# Mutations in a minibinder against FlgN

An aromatic tyrosine marked one end of the site on the flagellar biosynthesis protein FlgN, where the starting minibinder rested against a largely helical surface. All structures and effects described here came from a structure prediction model rather than from measurement, and real binding may differ.

Target sequence: MYEDSFISVSTTLLEETKALRSFIEILKKEEQVLIEGKFEEIDFYSSEKFRLIEILTQFNDHRENYLKAQGIDLDKNCMNNWLSKQNSDQIRIIEIWNELLDLAGIAKKLNQSNGLIIAARYQHHQRALAAIHSAAGNVSCYGSKGQPCI

Starting binder sequence: SSILKEFIEAVKEFIEVIDEMPDDEDVNQLKAEAEILLEELEEREEFEAENEDDDDDEDDDDISDIYMEIYLSSLINDIQIKVIKFLQN

In silico complex, binder last:
């Protein structure tokens, strides 16, 4: 039985794109929660991020397995190489693939931006904790010997 | 691989912060999660170091690399959030 492999690739890329758009929307909502300091709401977005990351990884693994089964070396040009061997509809798949690459870049940048917000908040708490420890640790002569437990 | 080294250092610093926190059931579980993550990351670093000479110098435009970076970044973000939430309570 032949299911059209070309249609399956196109459909799978569209589904991956939808998942990546959902991931981007989750990142935008996470950013809002982080800016507003509503950390009690973050667990939902964190769970959704990891669920979508797993889905995205599965799409990528499936695509790589398919290309490998077609005898195509897995490198950054593998999709273009596969497309060059197709008889028709390659323009539409190229457009979908380029959109996917653009969305992946956007997701990476948004996740990095959210990471900076989190890191800044984390550093604030570390400085507060260190100040408390410094005030309480006036018997620091043991800690000042330069032999940290590192 | 330099991204992976940065993650390992971040997790190590995180564990140092947890070690200074009071002994508590939630803190101990958070520490256990961070130690498991650290072990997994160090295993990945060792594997990548053996392959470093064969490493191609490709940019971040490989979608597989992008998804891996997002995953690793999200792990450290999640750990830092858990610490923040613990310290606020």
């Amino acid at each position: 039985m032949y299911e059209d492999s070309f249609i399956s690739v196109s459909t799978t890329l569209l589904e991956e794109t939808k998942a990546l758009r959902s991931f981007i929307e989750i990142l935008k909502k996470e950013e809002q929660v982080l800016i507003e300091g509503k950390f009690e709401e973050i667990d939902f977005y964190s769970s959704e991020k990891f669920r979508l990351i797993e889905i995205l990884t599965q799409f990528n693994d499936h695509r790589e397995n398919y290309l490998k089964a077609q005898g195509i070396d897995l490198d950054k040009n593998c999709m273009n190489n596969w497309l060059s061997k197709q008889n028709s509809d390659q323009i539409r798949i190229i457009e979908i693939w380029n959109e996917l690459l653009d969305l992946a870049g956007i997701a990476k940048k948004l996740n990095q931006s959210n990471g900076l917000i989190i890191a800044a908040r984390y550093q604030h708490h570390q400085r507060a904790l260190a100040a408390i420890h410094s005030a309480a640790g006036n018997v620091s002569c043991y800690g000042s010997k330069g032999q940290p437990c590192i | 691989s330099s991204i992976l080294k940065e993650f390992i250092e971040a997790v190590k610093e995180f564990i140092e912060v947890i070690d200074e926190m009071p002994d508590d059931e939630d803190v101990n579980q958070l520490k256990a999660e961070a130690e498991i993550l650290l072990e997994e990351l160090e295993e990945r670093e060792e594997f990548e170091a053996e392959n470093e000479d064969d490493d191609d110098d490709e940019d971040d435009d490989d979608i597989s690399d992008i998804y891996m970076e997002i995953y690793l970044s999200s792990l450290i973000n999640d750990i830092q959030i858990k610490v923040i939430k613990f310290l606020q309570n």

The binder's third helix formed most of the starting interface, running from target Trp97 past Phe50 and Asn111 to that tyrosine, Tyr122. Every mutation was made in the binder and compared with the working design, the best obtained up to that point.

## Glu25Asp, Asp61Asn and Ile63Leu

Binder Glu25 had no steady target contact, loop residue Asp61 grazed target Lys76 and Leu101, and Ile63 sat against target Trp97, Leu100, Leu101 and Ala104. The predicted effect was neutral, and the starting design was retained. Asp25 remained off the interface, Asn61 brushed only Leu101, and Leu63 kept its partners except Ala104. This hydrophobic patch apparently accepted either aliphatic isomer.

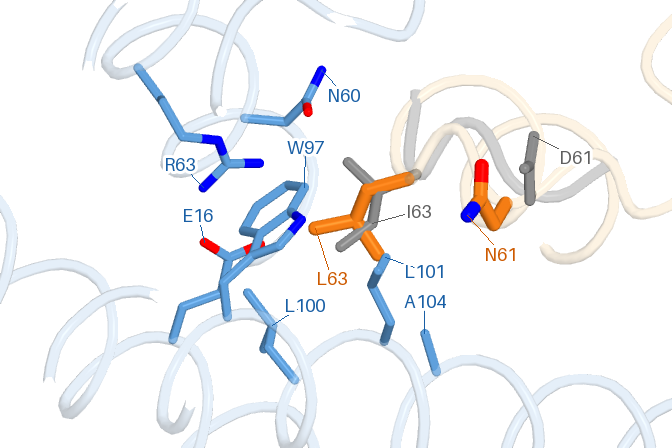
Ile63Leu and Asp61Asn are shown near target Trp97, Leu100, Leu101 and Ala104, with old side chains in gray, new ones in orange and target residues in blue. These views use one predicted model apiece and draw its polar contacts as dashes; the discussion ignores those that don't recur across predictions.

## Glu25Asp

Glu25, on the binder's second helix, made no lasting contact with FlgN. Shortening it alone left predicted stability essentially unchanged, and the mutation was dropped. Aspartate kept the charge and likewise found no partner, although binder Ile63 lost contact with target Ala104.

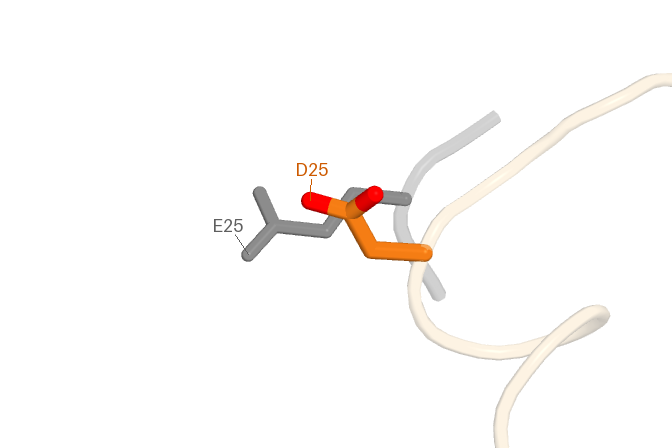
Glu25Asp is shown with no target residue close enough to draw.

## Glu20Lys, Glu69Gln and Ile81Val

Binder Glu20 touched target His133, Glu69 formed a salt bridge with target Lys108 and a hydrogen bond to Gln112, and Ile81 lay against target Phe39 and Ile118. Neither a gain nor a loss was predicted, so the working design stood. Lys20 left the interface, Gln69 hydrogen-bonded to Lys108, and Val81 exchanged Phe39 for target Ile42. The salt bridge appeared dispensable in this combination.

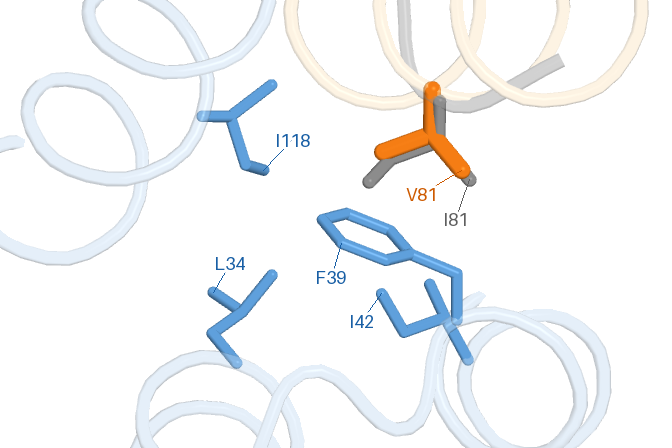
Ile81Val is shown beside target Phe39, Ile42 and Ile118.

## Asp60Ser and Gln80Glu

Binder Asp60 reached from a loop to pair with the charge of target Lys108, while Gln80 rested on target Ile118 and Tyr122. The predicted effect was negligible, and neither mutation was kept. Ser60 gave up the salt bridge, and Glu80 occupied the same surface as the similarly shaped glutamine. An ion pair from a flexible loop may have contributed little.

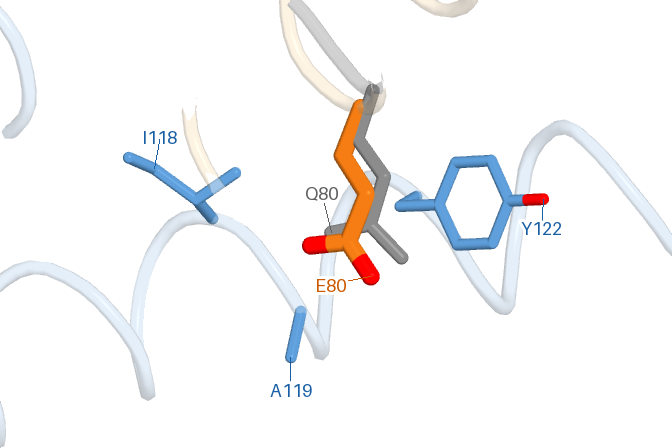
Gln80Glu is shown with target Ile118, Ala119 and Tyr122.

## Ser73Gln and Gln88Ser

Binder Ser73 only skimmed target Asn111, and Gln88 made marginal contact with target Phe39 and His125. The pair was predicted to leave the complex about as stable as before and was set aside. Gln73 settled against Asn111 and Ser88 still brushed His125, but binder Glu69 lost its packing with target Lys108 and its hydrogen bond to Gln112. These changes may have offset each other.

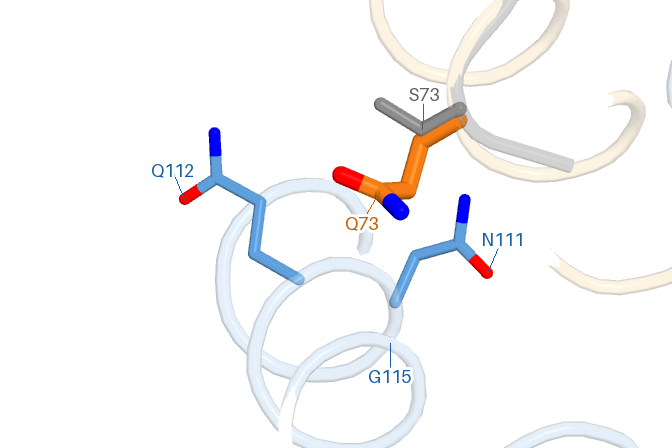
Ser73Gln is shown near target Asn111, Gln112 and Gly115.

## Val27Phe

Val27, in the binder's second helix, lay away from the interface. No appreciable change was predicted, and valine stayed. The larger ring did not reach FlgN either, and a new contact between binder Met21 and target Leu129 brought no evident benefit.

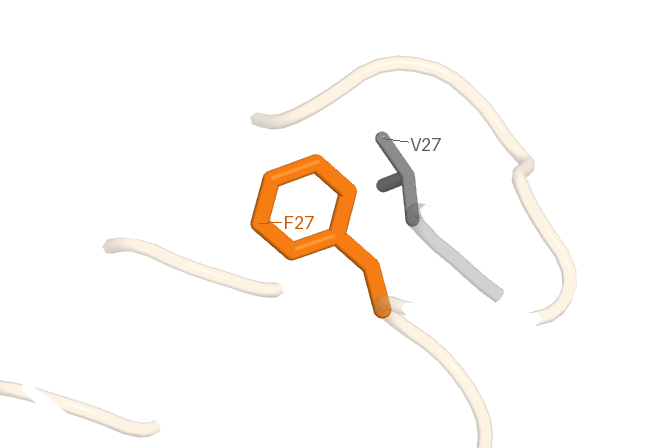
Val27Phe is shown without target residues, none being near enough to draw.

## Asp61Asn

Binder Asp61 sat at the fringe of the site, just touching target Lys76 and Leu101. On its own, the mutation had a neutral predicted effect and was not adopted. Asn61 retained only the faint Leu101 contact, suggesting that a negative charge mattered little here.

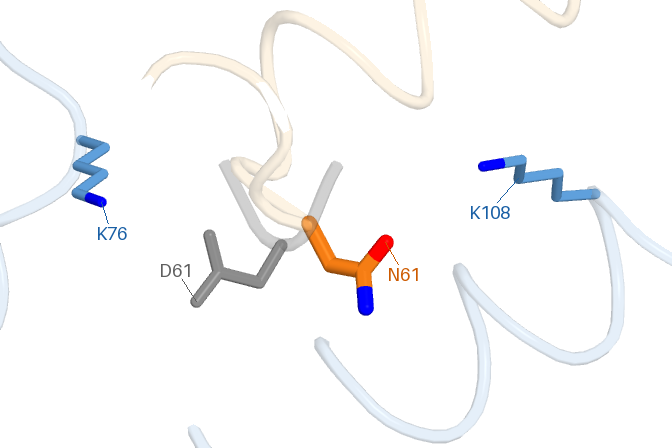
Asp61Asn is shown with target Lys76 and Lys108.

## Asp61Asn and Leu75Ala

The marginal contacts of binder Asp61 were as before, while Leu75, midway along the third helix, leaned on target Phe50. This pair was predicted to stabilize the complex and became the working design. Ala75 still met Phe50, Asn61 grazed Leu101, and binder Leu87 gained contact with target Leu129. Because Asp61Asn alone had been neutral, Leu75Ala was the likelier cause. A small, helix-favoring side chain may have seated more easily against the ring.

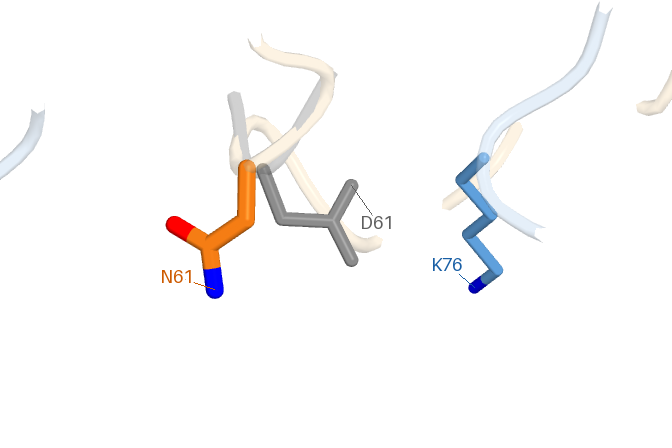
Asp61Asn is shown next to target Lys76.

## Ile84Tyr

Binder Ile84 lay among target Phe39, Arg121, Tyr122 and His125. The outcome was a predicted gain, and the mutation was carried forward. Tyr84 kept the same partners, while binder Gln80 picked up target Ala119 and binder Leu87 and Gln88 lost packing with Leu129 and His125, respectively. A broad aromatic ring probably filled the space between these flat side chains better than isoleucine did.

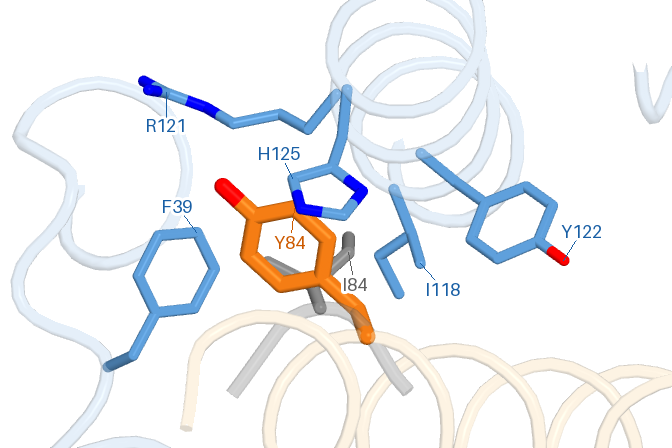
Ile84Tyr is shown among target Phe39, Arg121, Tyr122 and His125.

## Lys5Thr, Asp55Asn and Tyr84Arg

Binder Lys5 and Asp55 had no stable partners on FlgN, whereas Tyr84 occupied the cluster around target Tyr122. The predicted effect was negative, and all three were discarded. Thr5 and Asn55 stayed clear of the target. Arg84 reached the same residues as tyrosine but brought a positive charge close to target Arg121, and the backbone hydrogen bond from binder Ile70 to target Asn111 disappeared. Repulsion was a plausible cause, although Tyr84Arg was not tested alone.

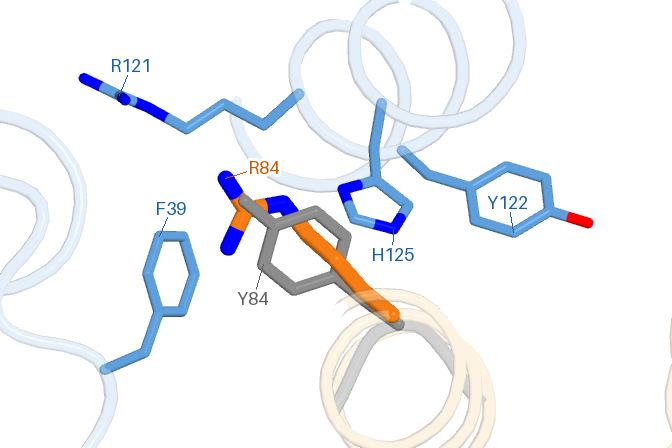
Tyr84Arg is shown with target Phe39, Arg121, Tyr122 and His125.

## Gln80Phe

In the working design, binder Gln80 extended across target Ile118, Ala119 and Tyr122. Phenylalanine was predicted to destabilize the complex and was not retained. It touched Ile118 and Tyr122 but lost Ala119. Since glutamate had been tolerated earlier, the position seemed to suit a slender, flexible side chain better than a rigid ring.

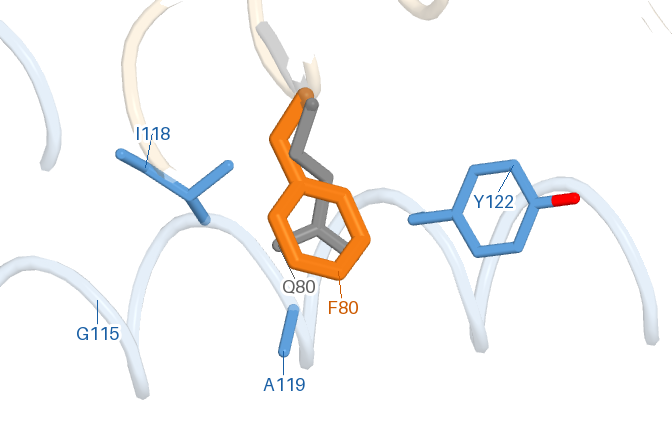
Gln80Phe is shown beside target Gly115, Ile118, Ala119 and Tyr122.

## Tyr84His

Binder Tyr84 spanned target Phe39, Arg121, Tyr122 and His125. A large predicted loss followed its replacement, so tyrosine remained. His84 touched only Phe39, and binder Gln80 slipped away from target Ala119. Aromaticity alone appeared insufficient: the smaller, more polar ring probably could not supply the nonpolar surface that tyrosine, or even isoleucine, had offered.

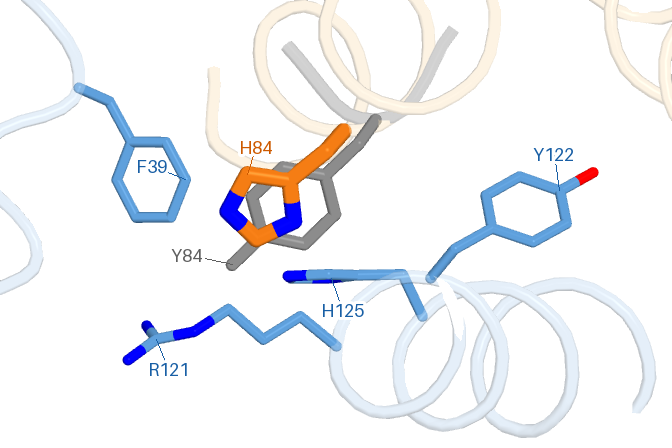
Tyr84His is shown near target Phe39, Arg121, Tyr122 and His125.

## Leu87Phe

Near the binder's C terminus, Leu87 rested against target Tyr122 and His125. The mutation had a negative predicted effect, leaving the working design in place. Phe87 kept His125 but traded Tyr122 for target Leu129, while contacts from binder Asp62 to target Lys76 and from Gln80 to Ala119 were lost. The ring may have been too bulky to sit where leucine had.

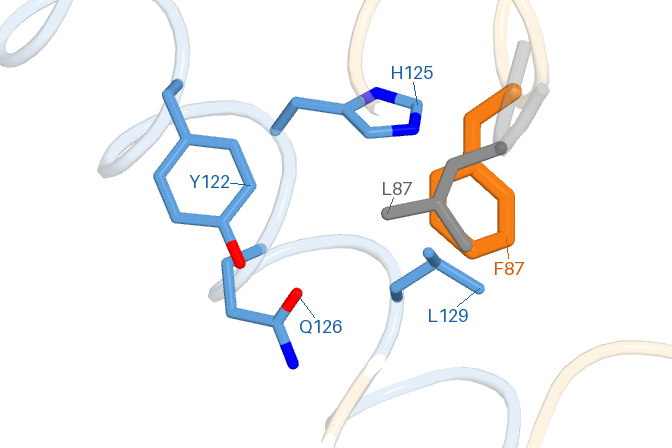
Leu87Phe is shown with target Tyr122, His125, Gln126 and Leu129.

## Ile63Pro, Glu69Asp and Lys85Glu

Binder Ile63 covered target Trp97, Leu100 and Leu101, while Glu69 and Lys85 formed salt bridges with target Lys108 and Asp43, respectively. Together the mutations were predicted to destabilize the complex severely, and none was kept. Pro63 retained the hydrophobic contacts, and Asp69 kept the salt bridge but not the packing against Lys108. Glu85 touched target Phe39 and placed a negative charge beside Asp43. The Ile70 backbone also lost its hydrogen bond to target Asn111. Charge repulsion and a proline constraining the helix were both plausible causes, but could not be separated.

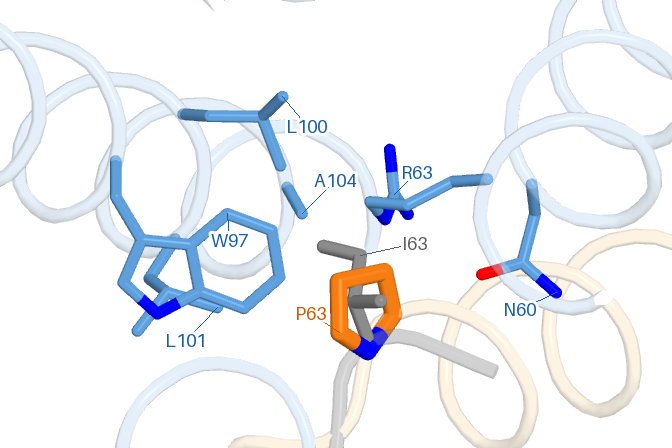
Ile63Pro is shown against target Trp97, Leu100, Leu101 and Ala104.

## Phe14Trp, Ser74Thr and Gln88Ser

Binder Phe14, on the first helix, no longer had its initial contact with target Tyr122. Ser74 touched target Phe50 and hydrogen-bonded to Asn111, and Gln88 grazed target His125. The predicted effect was positive, and this became the working design. Trp14 reached Tyr122, while Thr74 kept the serine's interactions and added target Lys49 and Ile53. Ser88 remained marginal, and the salt bridge from binder Glu69 to target Lys108 was among the contacts lost. The larger ring and threonine's extra methyl group may both have improved packing, though neither was isolated.

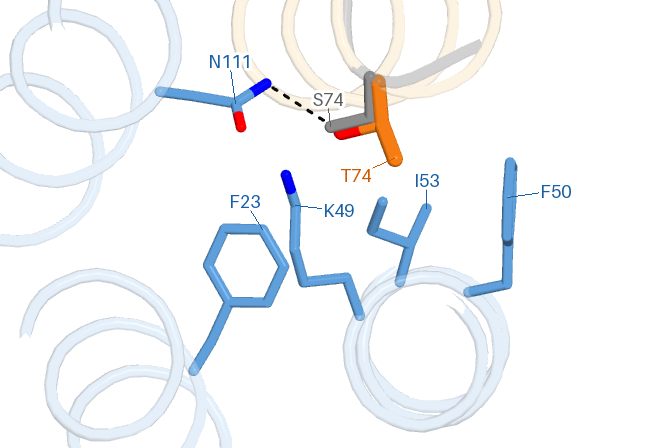
Ser74Thr is shown among target Lys49, Phe50, Ile53 and Asn111.

## Ser73Gln

Binder Ser73 now formed a hydrogen bond with target Asn111. Predicted stability scarcely moved with glutamine, so serine was retained. Gln73 lay against Asn111 and Gln112 without that bond, while binder Asn77 and Gln80 gained hydrogen bonds to Asn111 and the target Gly115 backbone, respectively. The polar contacts seemed to have been rearranged with little net benefit.

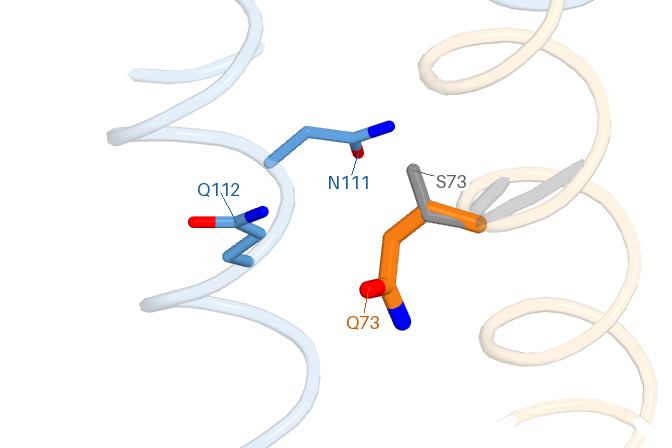
Ser73Gln is shown beside target Asn111 and Gln112.

## Val17Leu, Asp60Arg and Leu87Trp

Binder Val17 lightly touched target Tyr122, and Asp60 by now had no steady partner. Leu87 lay against Tyr122, with its backbone hydrogen-bonded to target His125. The combination gave a large predicted loss and was discarded. Leu17 pressed on Tyr122, Arg60 found no partner, and Trp87 spread over target Tyr122, His125 and Gln126. Despite added packing, Trp87 lacked the backbone hydrogen bond, and binder Asn77 lost its bond to the target Asn111 backbone. Excess bulk at position 87 would agree with Leu87Phe, but the other mutations may have contributed.

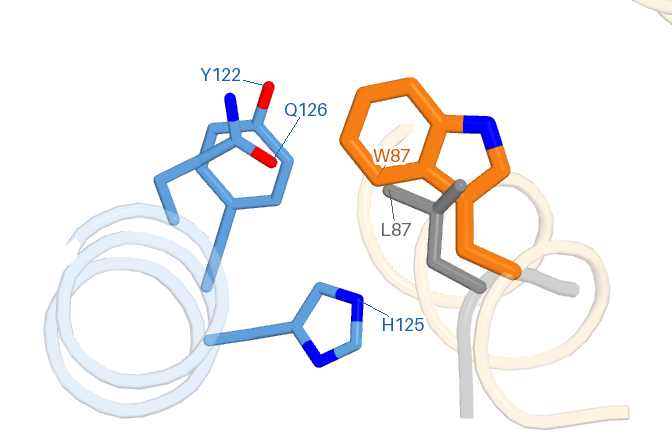
Leu87Trp is shown with target Tyr122, His125 and Gln126.

## The final design

The best design overall carried Phe14Trp, Asp61Asn, Ser74Thr, Leu75Ala, Ile84Tyr and Gln88Ser. It showed a large predicted gain over the start, and its interface was modelled with confidence.

Final binder sequence: SSILKEFIEAVKEWIEVIDEMPDDEDVNQLKAEAEILLEELEEREEFEAENEDDDDDEDDNDISDIYMEIYLSTAINDIQIKVYKFLSN

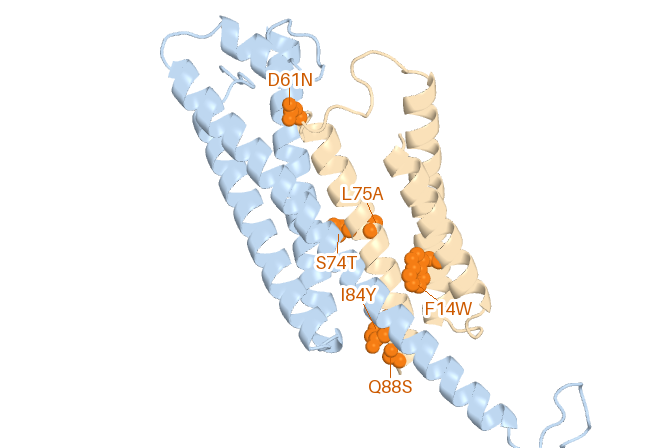
The whole final complex is shown with the target in pale blue, the binder in pale orange and side chains that differ from the start as orange spheres.

## What FlgN wants from a binder

The predictions favored a long helix with hydrophobic contacts along its length. At one end, binder position 63 suited isoleucine or leucine against the target Trp97 patch. Binder Ile66, Tyr67, Ile70 and Tyr71 continued the interface toward target Phe50, although they were never varied. In the middle, the favored design had small side chains against Phe50: alanine at binder position 75 and threonine at 74, whose hydroxyl could bond to target Asn111.

At the other end, the clearest preference was for tyrosine at binder position 84, among target Phe39, Arg121, Tyr122 and His125. Around it, the predictions favored a flexible polar residue at binder position 80, an aliphatic one at 81, lysine at 85 opposite target Asp43 and leucine at 87, with tryptophan at 14 possibly helping. Salt bridges to target Lys108 appeared optional.

The predictions argued against histidine at binder position 84 and bulky rings at 80 or 87. Less certainly, because these came in combinations, they disfavored proline at 63 and like charges facing target Arg121 or Asp43.